# Nanobody swaps against a polymer-forming cytoskeletal protein

Our target is a polymer-forming cytoskeletal protein from Alphaproteobacteria.

Target sequence: MKAVHGNLDGPLALDEDIALYGRVSGGATVRSGKRFILHGTIAGDLRVEKDARAVVRGTVAGRIYNDGGRVELFGMADAIASSSRDGVTIIDPAAHVLGGGKPRSAAPRRSGTRHLPL

Starting nanobody, numbered sequentially along the chain: EVQLVESGGGLVQPGGSLRLSCAASGSTSGVIAKAWYRQAPGKGRELVAGIIADVSITYADSVKGRFTISRDNAKNTLYLQMNSLRPEDTAVYYCAFVTLDGVTGKYTTYWGQGTLVTVSS

Predicted complex (target, then binder):
């Protein structure tokens, strides 16, 4: 896994396995099959594609969108949402989610139709 | 350590307005998030509005379009402008600042003692 430091201008498409200690403006997307660990900051949204994995120990100054991957949140985000029933979202009890949103783990975005294909 | 003092609460009629202030002092260099929470009698504490890293603003659905969070970083002060107040907005309003220690990676939340807002005719 490659360690990345310093400040980067996004949006970033993460096409390799990365541990980010720096800051990214404009958001980031973890591409399918890739692994991402955030120790630093994303100023913008974080999107996690199908079969991607993100471990967020730092700060997402924006929303986390889990589009069928695995997201583990230990740090901070505005909110976290899932658009796919196939995704897994885990929010540590000590994490800071300001918007108060609970993950709808593998459920579709429509609240009354869990387990239905989209 | 961060000390927070809220002000601006009081009694107001429905439809009225109030502006809350939260003055911060102490070591504010590590502050990553600022927020207003409220707690009504017999209810849990809930987020009203928050700012992460000075760039991301969130509102509770019940206050969108009526309340505005803002800050003055030069004065280390957080504000909540509350318009079109309703009886269900009656609560103790708390200011919270969250710090991130750049060495340890630890997040710490500091709370004010609260300011009472009562909306009644």
């Amino acid at each position: 896994m490659k360690a990345v430091h310093g400040n980067l201008d996004g949006p970033l498409a993460l096409d390799e396995d990365i541990a980010l200690y720096g800051r990214v403006s404009g958001g980031a997307t973890v591409r399918s099959g890739k692994r991402f660990i955030l120790h630093g900051t994303i100023a913008g949204d974080l999107r996690v594609e199908k079969d991607a994995r993100a471990v967020v120990r730092g700060t997402v100054a924006g929303r986390i969108y889990n589009d069928g991957g695995r997201v583990e949140l230990f740090g901070m985000a505005d909110a976290i949402a899932s658009s796919s029933r196939d995704g897994v979202t885990i929010i540590d009890p000590a994490a800071h989610v300001l918007g108060g949103g609970k993950p709808r783990s593998a459920a579709p975005r429509r609240s009354g139709t869990r387990h239905l294909p989209l | 350590e961060v000390q927070l003092v809220e002000s601006g609460g009081g009694l107001v009629q429905p439809g009225g307005s109030l502006r809350l202030s939260c003055a911060a002092s102490g070591s504010t260099s590590g502050v990553i998030a600022k927020a207003w929470y409220r707690q009504a009698p017999g209810k849990g504490r809930e987020l009203v509005a928050g700012i992460i890293a000075d760039v991301s603003i969130t509102y509770a659905d019940s206050v969108k379009g009526r309340f505005t969070i803002s800050r003055d970083n030069a004065k280390n002060t957080l504000y909540l402008q509350m318009n079109s107040l309703r009886p269900e907005d009656t609560a103790v309003y708390y200011c919270a600042f969250v710090t991130l220690d750049g060495v340890t990676g630890k997040y710490t939340t500091y709370w004010g003692q609260g300011t009472l807002v009562t909306v009644s005719s």

All structures and binding effects here are computed, and only experiments could confirm them.

## Mutant 1: p.Ile52Ala/p.Val55Ile

We begin with p.Ile52Ala/p.Val55Ile in CDR2, and predicted binding is essentially unchanged. The nanobody's Ile52 lies against target Ala61, Met76, Ala77, Asp78 and Leu98, whereas alanine reaches only Ala61. Meanwhile, Val55 just grazes target Ala61, and its replacement settles against target Ala43. Perhaps gain offsets loss, or perhaps neither matters much. The starting sequence remains our working design.

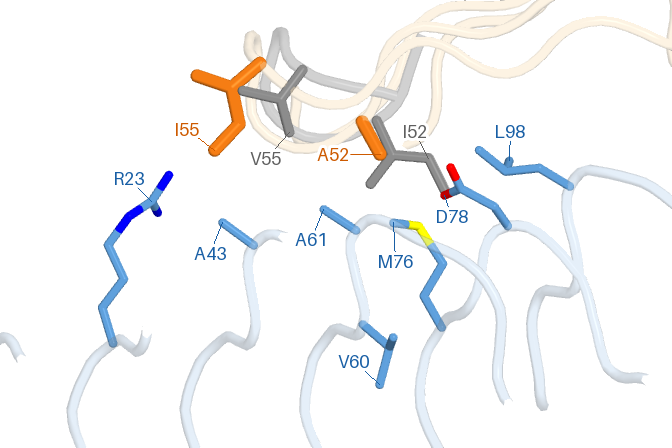
Here is p.Ile52Ala/p.Val55Ile near target Ala43, Ala61 and Met76, with old side chains gray, new ones orange and target residues blue. Dashes in these pictures mark polar contacts in a single prediction; the text follows the consensus of the predictions, so the two can differ.

## Mutant 2: p.Ala33Thr/p.Thr58Ile

The pair p.Ala33Thr/p.Thr58Ile is predicted to impair binding. In the working design, CDR1's Ala33 rests on target Met76, and CDR2's Thr58 hydrogen-bonds to target Asp78. Isoleucine cannot make that bond, and threonine might crowd the methionine. The mutant has no reliable placement on the target, so both ideas are inferences, and we keep neither swap.

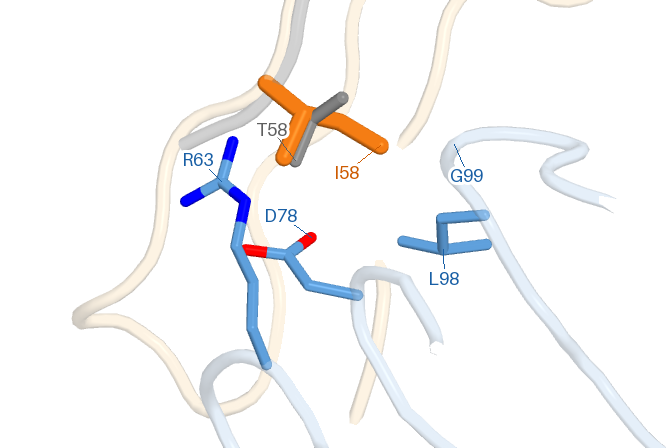
The p.Thr58Ile swap is overlaid on the earlier pose, beside target Arg63 and Asp78.

## Mutant 3: p.Ile52Arg/p.Val55Ile

With p.Ile52Arg/p.Val55Ile, predicted affinity falls. Notice that this differs from mutant 1 only in having arginine instead of alanine at position 52. The docking becomes uncertain, but a long, charged side chain probably sits poorly on the largely nonpolar patch around target Met76 and Leu98, even with Asp78 nearby. The working design stands.

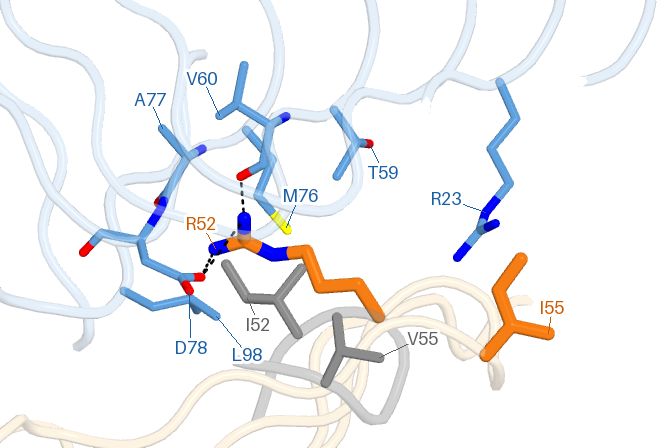
We see p.Ile52Arg/p.Val55Ile with target Arg23, Met76, Asp78 and Leu98.

## Mutant 4: p.Gly102Ser

The single CDR3 swap p.Gly102Ser is predicted to improve binding. Neither glycine nor serine makes a lasting contact with the target, so direct contacts cannot explain this. The nanobody does shift its position, and since serine allows fewer backbone conformations, the loop's shape may be involved. This becomes our working design.

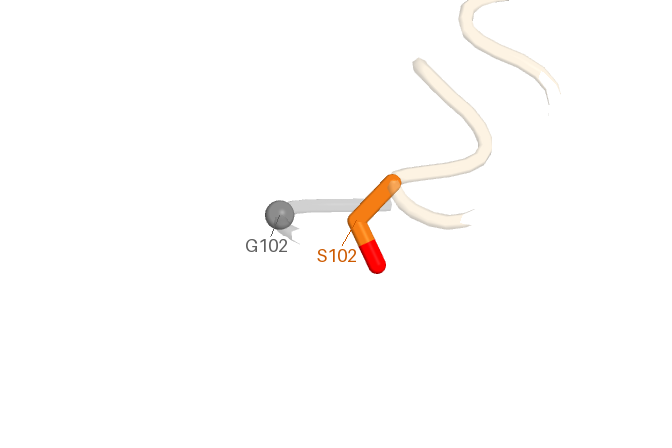
This view shows p.Gly102Ser, with no target residue near enough to draw.

## Mutant 5: p.Tyr107Phe

Also in CDR3, p.Tyr107Phe is predicted to diminish binding. The nanobody's Tyr107 hydrogen-bonds to target Thr59 and the backbone of Gly58, while lying against Gly75, Met76 and His96. Phenylalanine keeps the ring but lacks the hydroxyl, and the mutant finds no dependable pose. That suggests the polar tip helps anchor the loop, and we retain tyrosine.

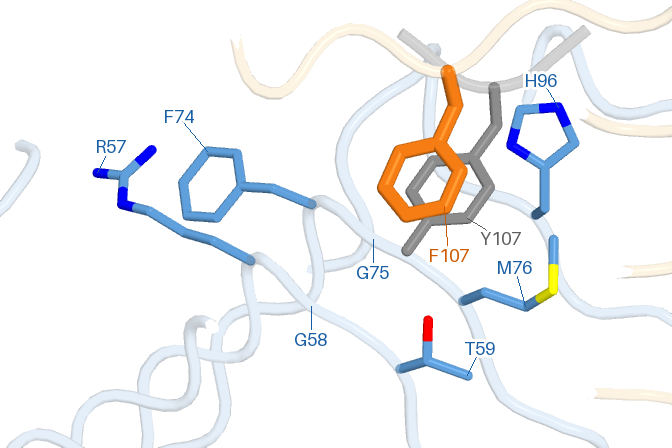
The p.Tyr107Phe swap appears among target Gly58, Thr59, Met76 and His96.

## Mutant 6: p.Tyr107Pro

For p.Tyr107Pro, predicted binding is sharply reduced. Proline offers neither the hydroxyl nor the broad aromatic face that tyrosine presents to target Gly75, Met76 and His96, and it constrains the backbone too. No convincing complex emerges, but the steeper drop than with phenylalanine hints that the ring itself counts. We discard the swap.

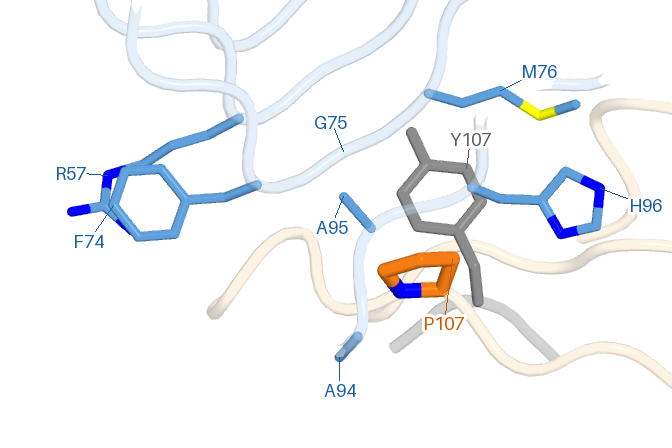
Target Gly75, Met76 and His96 are drawn around p.Tyr107Pro.

## Mutant 7: p.Ile32Arg/p.Val98Leu

The combination p.Ile32Arg/p.Val98Leu is predicted to be deleterious. The nanobody's Ile32, in CDR1, and Val98, in CDR3, both touch target Met76, and Val98 also meets His96. Arginine brings charge to a greasy contact, while leucine adds bulk where space may be tight. With the pose unresolved, either could be responsible, and both are dropped.

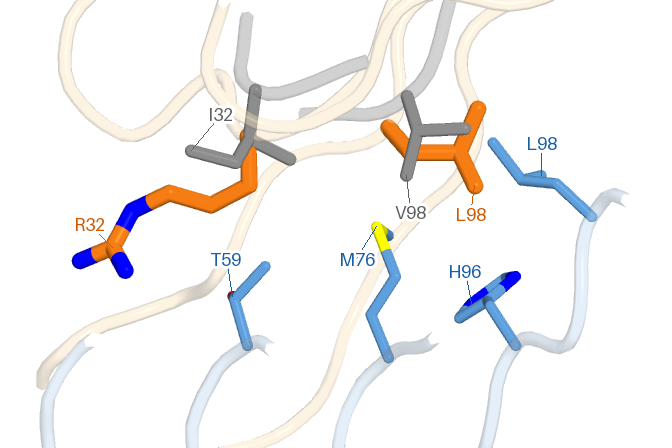
Here p.Ile32Arg/p.Val98Leu is shown with target Thr59, Met76, His96 and Leu98.

## Mutant 8: p.Tyr107Glu

Predicted affinity falls steeply with p.Tyr107Glu. Glutamate can accept hydrogen bonds, but it cannot normally donate one as tyrosine does, and it has no ring to lay against target Gly75 and Met76. Burying its charge there would probably be costly, although the mutant's placement is too uncertain to show this. Tyrosine stays.

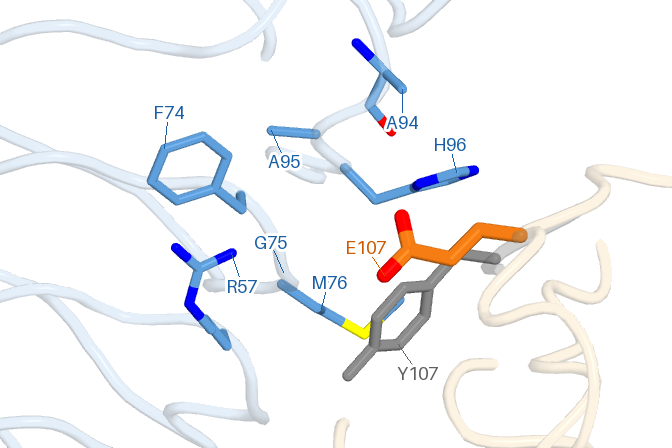
The p.Tyr107Glu swap is superimposed on the earlier pose, near target Gly75, Met76 and His96.

## Mutant 9: p.Ile52Arg/p.Ser56Asp

Back in CDR2, p.Ile52Arg/p.Ser56Asp is predicted to impair binding severely. The nanobody's Ser56 touches target Ala61 and hydrogen-bonds to its backbone and to Asp78. Aspartate would set one negative charge beside another, plausibly compounding the trouble with Arg52. There is no trustworthy pose to check this against, and the working design is unchanged.

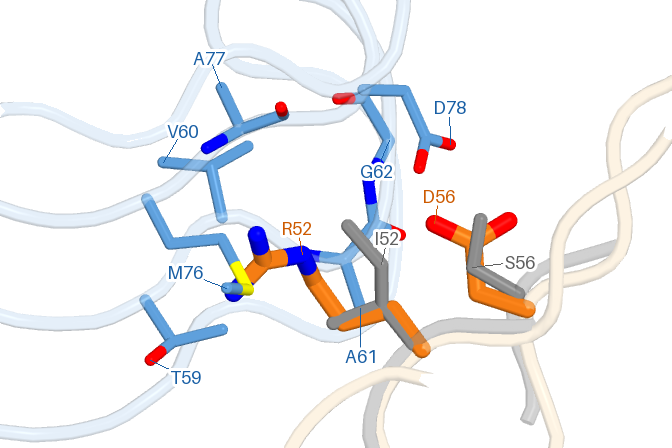
Laid onto the earlier pose, p.Ile52Arg/p.Ser56Asp appears with target Ala61, Met76 and Asp78.

## Mutant 10: p.Tyr107Val/p.Thr108Ser

With p.Tyr107Val/p.Thr108Ser, predicted binding is greatly reduced, and the docking is unreliable. Valine is hydrophobic but short, with no hydroxyl for target Gly58 and Thr59. The nanobody's Thr108 only brushes target His96, so losing tyrosine is the likelier cause, though the swaps are not separated here. Neither goes forward.

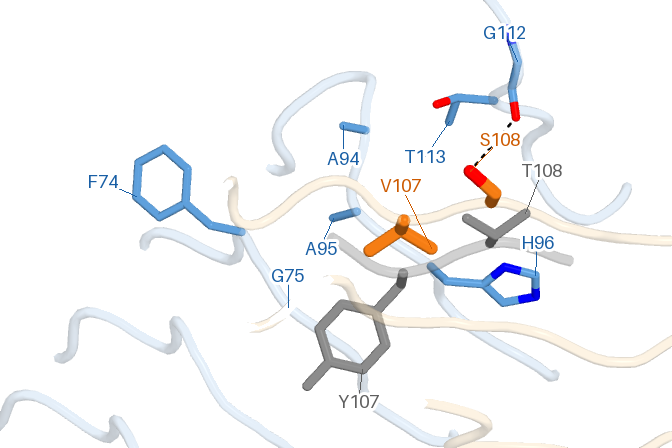
This close-up places p.Tyr107Val/p.Thr108Ser beside target Gly75, Ala95 and His96.

## Mutant 11: p.Val55Ala/p.Tyr107Asp

The pair p.Val55Ala/p.Tyr107Asp is predicted to be strongly deleterious. The nanobody's Val55 makes only glancing contact with target Arg23, Ala43 and Ala61, so trimming it should cost little. Aspartate, however, replaces the well-connected Tyr107 with a short acid. Lacking a credible pose, we can only infer a problem like glutamate's, and we leave both swaps behind.

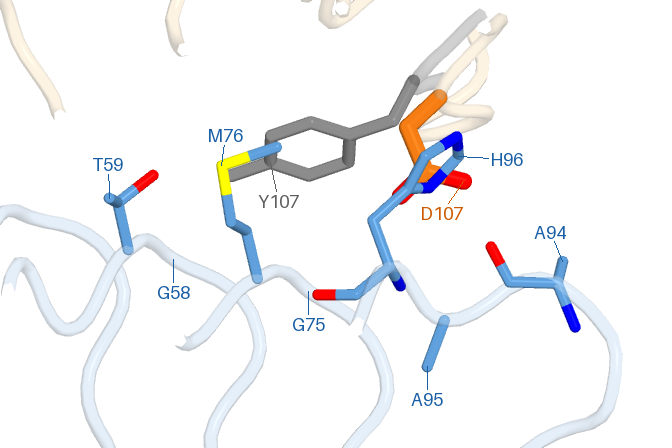
The p.Tyr107Asp swap is mapped onto the earlier pose, with target Gly58, Thr59, Met76 and His96.

## Mutant 12: p.Gly50Tyr/p.Tyr107Phe

For p.Gly50Tyr/p.Tyr107Phe, predicted affinity falls a long way. Phe107 alone is less damaging in mutant 5, so the extra penalty points to Tyr50. The original glycine, in CDR2, lies just within reach of target Leu98, and a large ring may not fit there. The complex is too poorly defined to confirm a clash. We keep the working design.

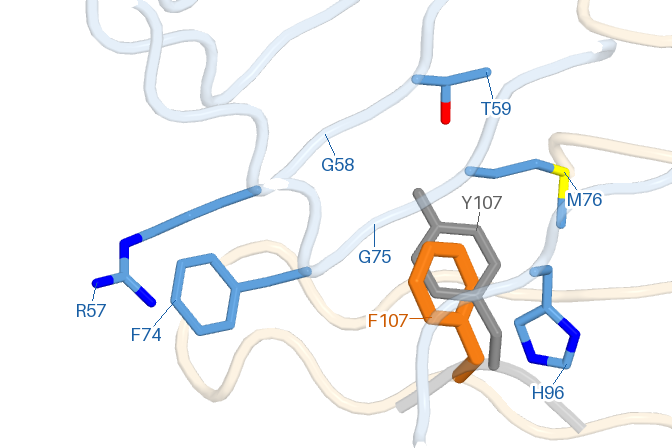
Of this pair, p.Tyr107Phe is shown, with target Gly58, Thr59, Met76 and His96.

## Mutant 13: p.Ser56Tyr/p.Thr58Asp

In CDR2, p.Ser56Tyr/p.Thr58Asp is predicted to boost binding substantially. Tyr56 gives up serine's hydrogen bond to the backbone of target Ala61, but keeps one to Asp78 and spreads across Ala61, Gly62 and Asp78. Small residues like alanine and glycine leave the backbone exposed, which can suit a flat ring.

The nanobody's new Asp58 touches target Asp78, as threonine does, and adds a salt bridge to Arg63, at the price of placing two acids close together. The pose also moves: nanobody Ile32 and Ile52 lose target Met76, and Ile52 loses Ala77. We cannot divide the credit from this mutant alone, and both swaps enter the working design.

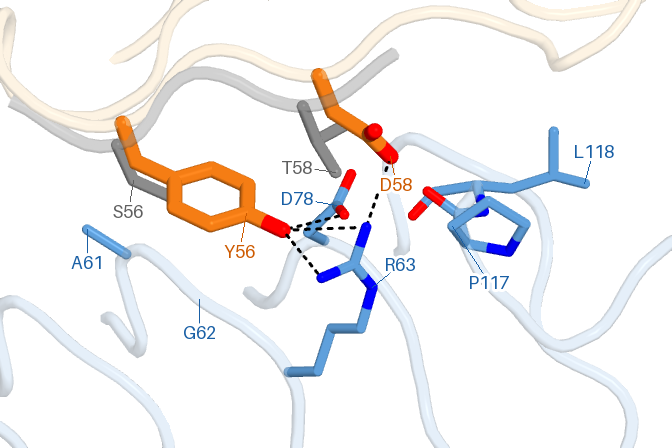
We see p.Ser56Tyr/p.Thr58Asp with target Ala61, Gly62, Arg63 and Asp78.

## Mutant 14: p.Tyr59Met

The neighboring swap p.Tyr59Met is predicted to be roughly neutral. The nanobody's Tyr59 only skims target Pro117, and methionine finds no consistent partner, as we might expect at the rim of an interface. Nanobody Ile52 regains its contact with target Met76, without a clear predicted benefit. We stay with Tyr59.

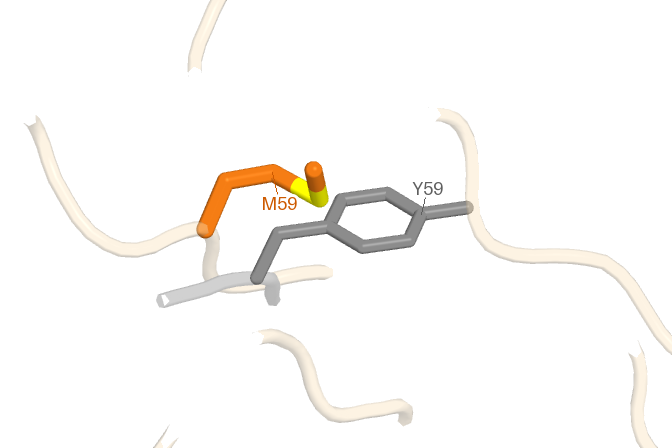
The p.Tyr59Met swap is shown without target residues, as none lies close enough.

## Mutant 15: p.Asp58Thr/p.Thr109Ser

With p.Asp58Thr/p.Thr109Ser, predicted binding is improved. Restoring threonine sacrifices the salt bridge to target Arg63, but replaces the like-charge pairing with a hydrogen bond to target Asp78. In CDR3, Ser109 preserves threonine's hydrogen bond to target His96. Relief of repulsion is a plausible explanation, although either swap could contribute.

Both are carried forward. Since Asp58 proves dispensable here, Tyr56 looks like the main source of mutant 13's predicted gain, though it is never tested alone.

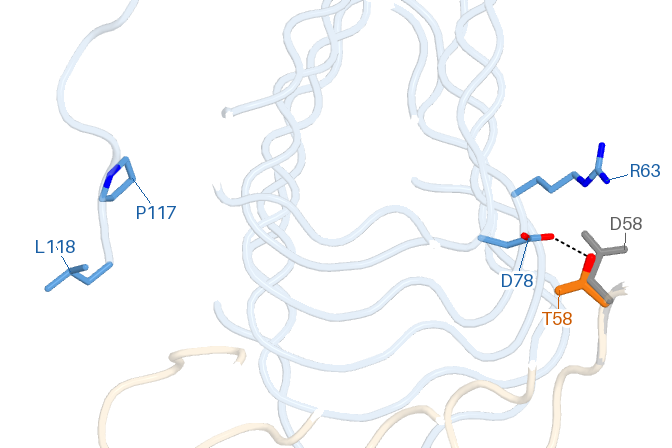
Here p.Asp58Thr appears beside target Arg63 and Asp78.

## Mutant 16: p.Leu100Pro/p.Tyr107Asp

The CDR3 pair p.Leu100Pro/p.Tyr107Asp is predicted to diminish binding drastically. In a shifted pose, Asp107 touches only target His96, losing tyrosine's hydrogen bonds to Gly58 and Thr59 and its contact with Gly75 and Met76. Neither leucine nor proline at position 100 engages the target consistently, though proline could distort the loop. We adopt neither swap.

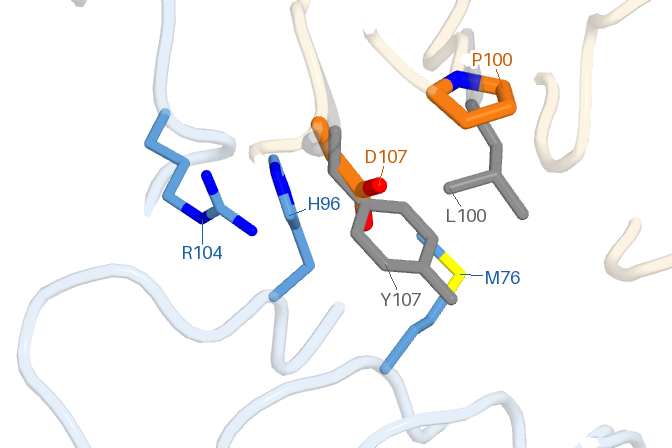
For p.Leu100Pro/p.Tyr107Asp, the old nanobody is laid onto the new pose, with target Met76, His96 and Arg104.

## Mutant 17: p.Tyr107Arg

With p.Tyr107Arg, predicted affinity falls. Arginine hydrogen-bonds to target Thr59 and the backbone of Arg57, and still lies along Gly75 and His96. However, it loses tyrosine's backbone bonds to target Gly58 and Thr59, along with the Met76 contact. A long hydrogen-bond donor with a flat end seems to imitate tyrosine only in part, so the working design stands.

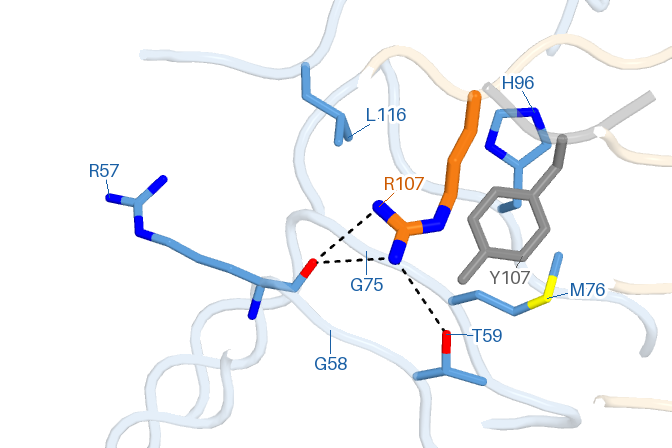
The p.Tyr107Arg swap is drawn with target Arg57, Thr59, Gly75 and His96.

## What this target wants from a binder

The best design overall is mutant 15, which carries p.Ser56Tyr/p.Gly102Ser/p.Thr109Ser relative to the start. Its predicted binding is greatly improved, and its interface is modelled with confidence.

Final sequence: EVQLVESGGGLVQPGGSLRLSCAASGSTSGVIAKAWYRQAPGKGRELVAGIIADVYITYADSVKGRFTISRDNAKNTLYLQMNSLRPEDTAVYYCAFVTLDSVTGKYTSYWGQGTLVTVSS

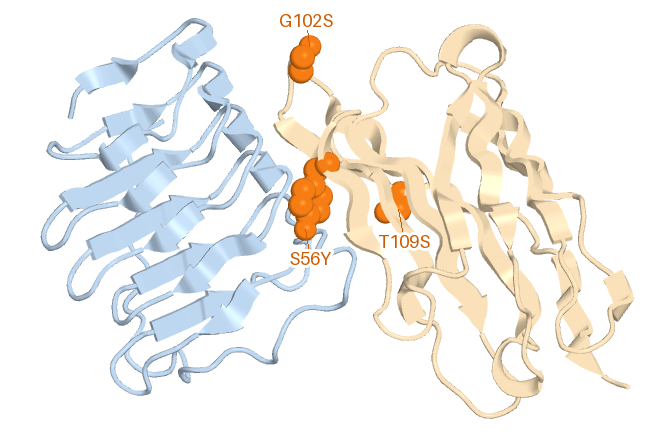
The whole final complex has the target in pale blue, the nanobody in pale orange and side chains that differ from the start as orange spheres.

Above all, the predictions favor tyrosine at nanobody position 107, with a ring for target Gly75, Met76 and His96 and a hydroxyl for the Gly58 and Thr59 region. Every replacement tried lowers predicted binding, with phenylalanine and arginine costing least.

Around target Asp78, they favor neutral hydrogen-bond donors: nanobody Tyr56, which also covers target Ala61 and Gly62, and Thr58. A small hydroxyl side chain at nanobody position 109 serves target His96, and serine is preferred to glycine at 102, apparently for indirect reasons.

The best model also keeps compact nonpolar contacts, with nanobody Ile32, Ala33 and Val98 on target Met76, and nanobody Leu47 and Ile52 on target Leu98. Framework Tyr37 adds a hydrogen bond to that leucine's backbone. These positions are less thoroughly tested, and 52 accepts alanine when paired with Ile55.

Finally, the predictions argue against arginine at nanobody position 52, a bulky ring at 50, and acids or small side chains at 107. More tentatively, they discourage charge beside target Met76 and acids facing target Asp78, even when a salt bridge to Arg63 is on offer.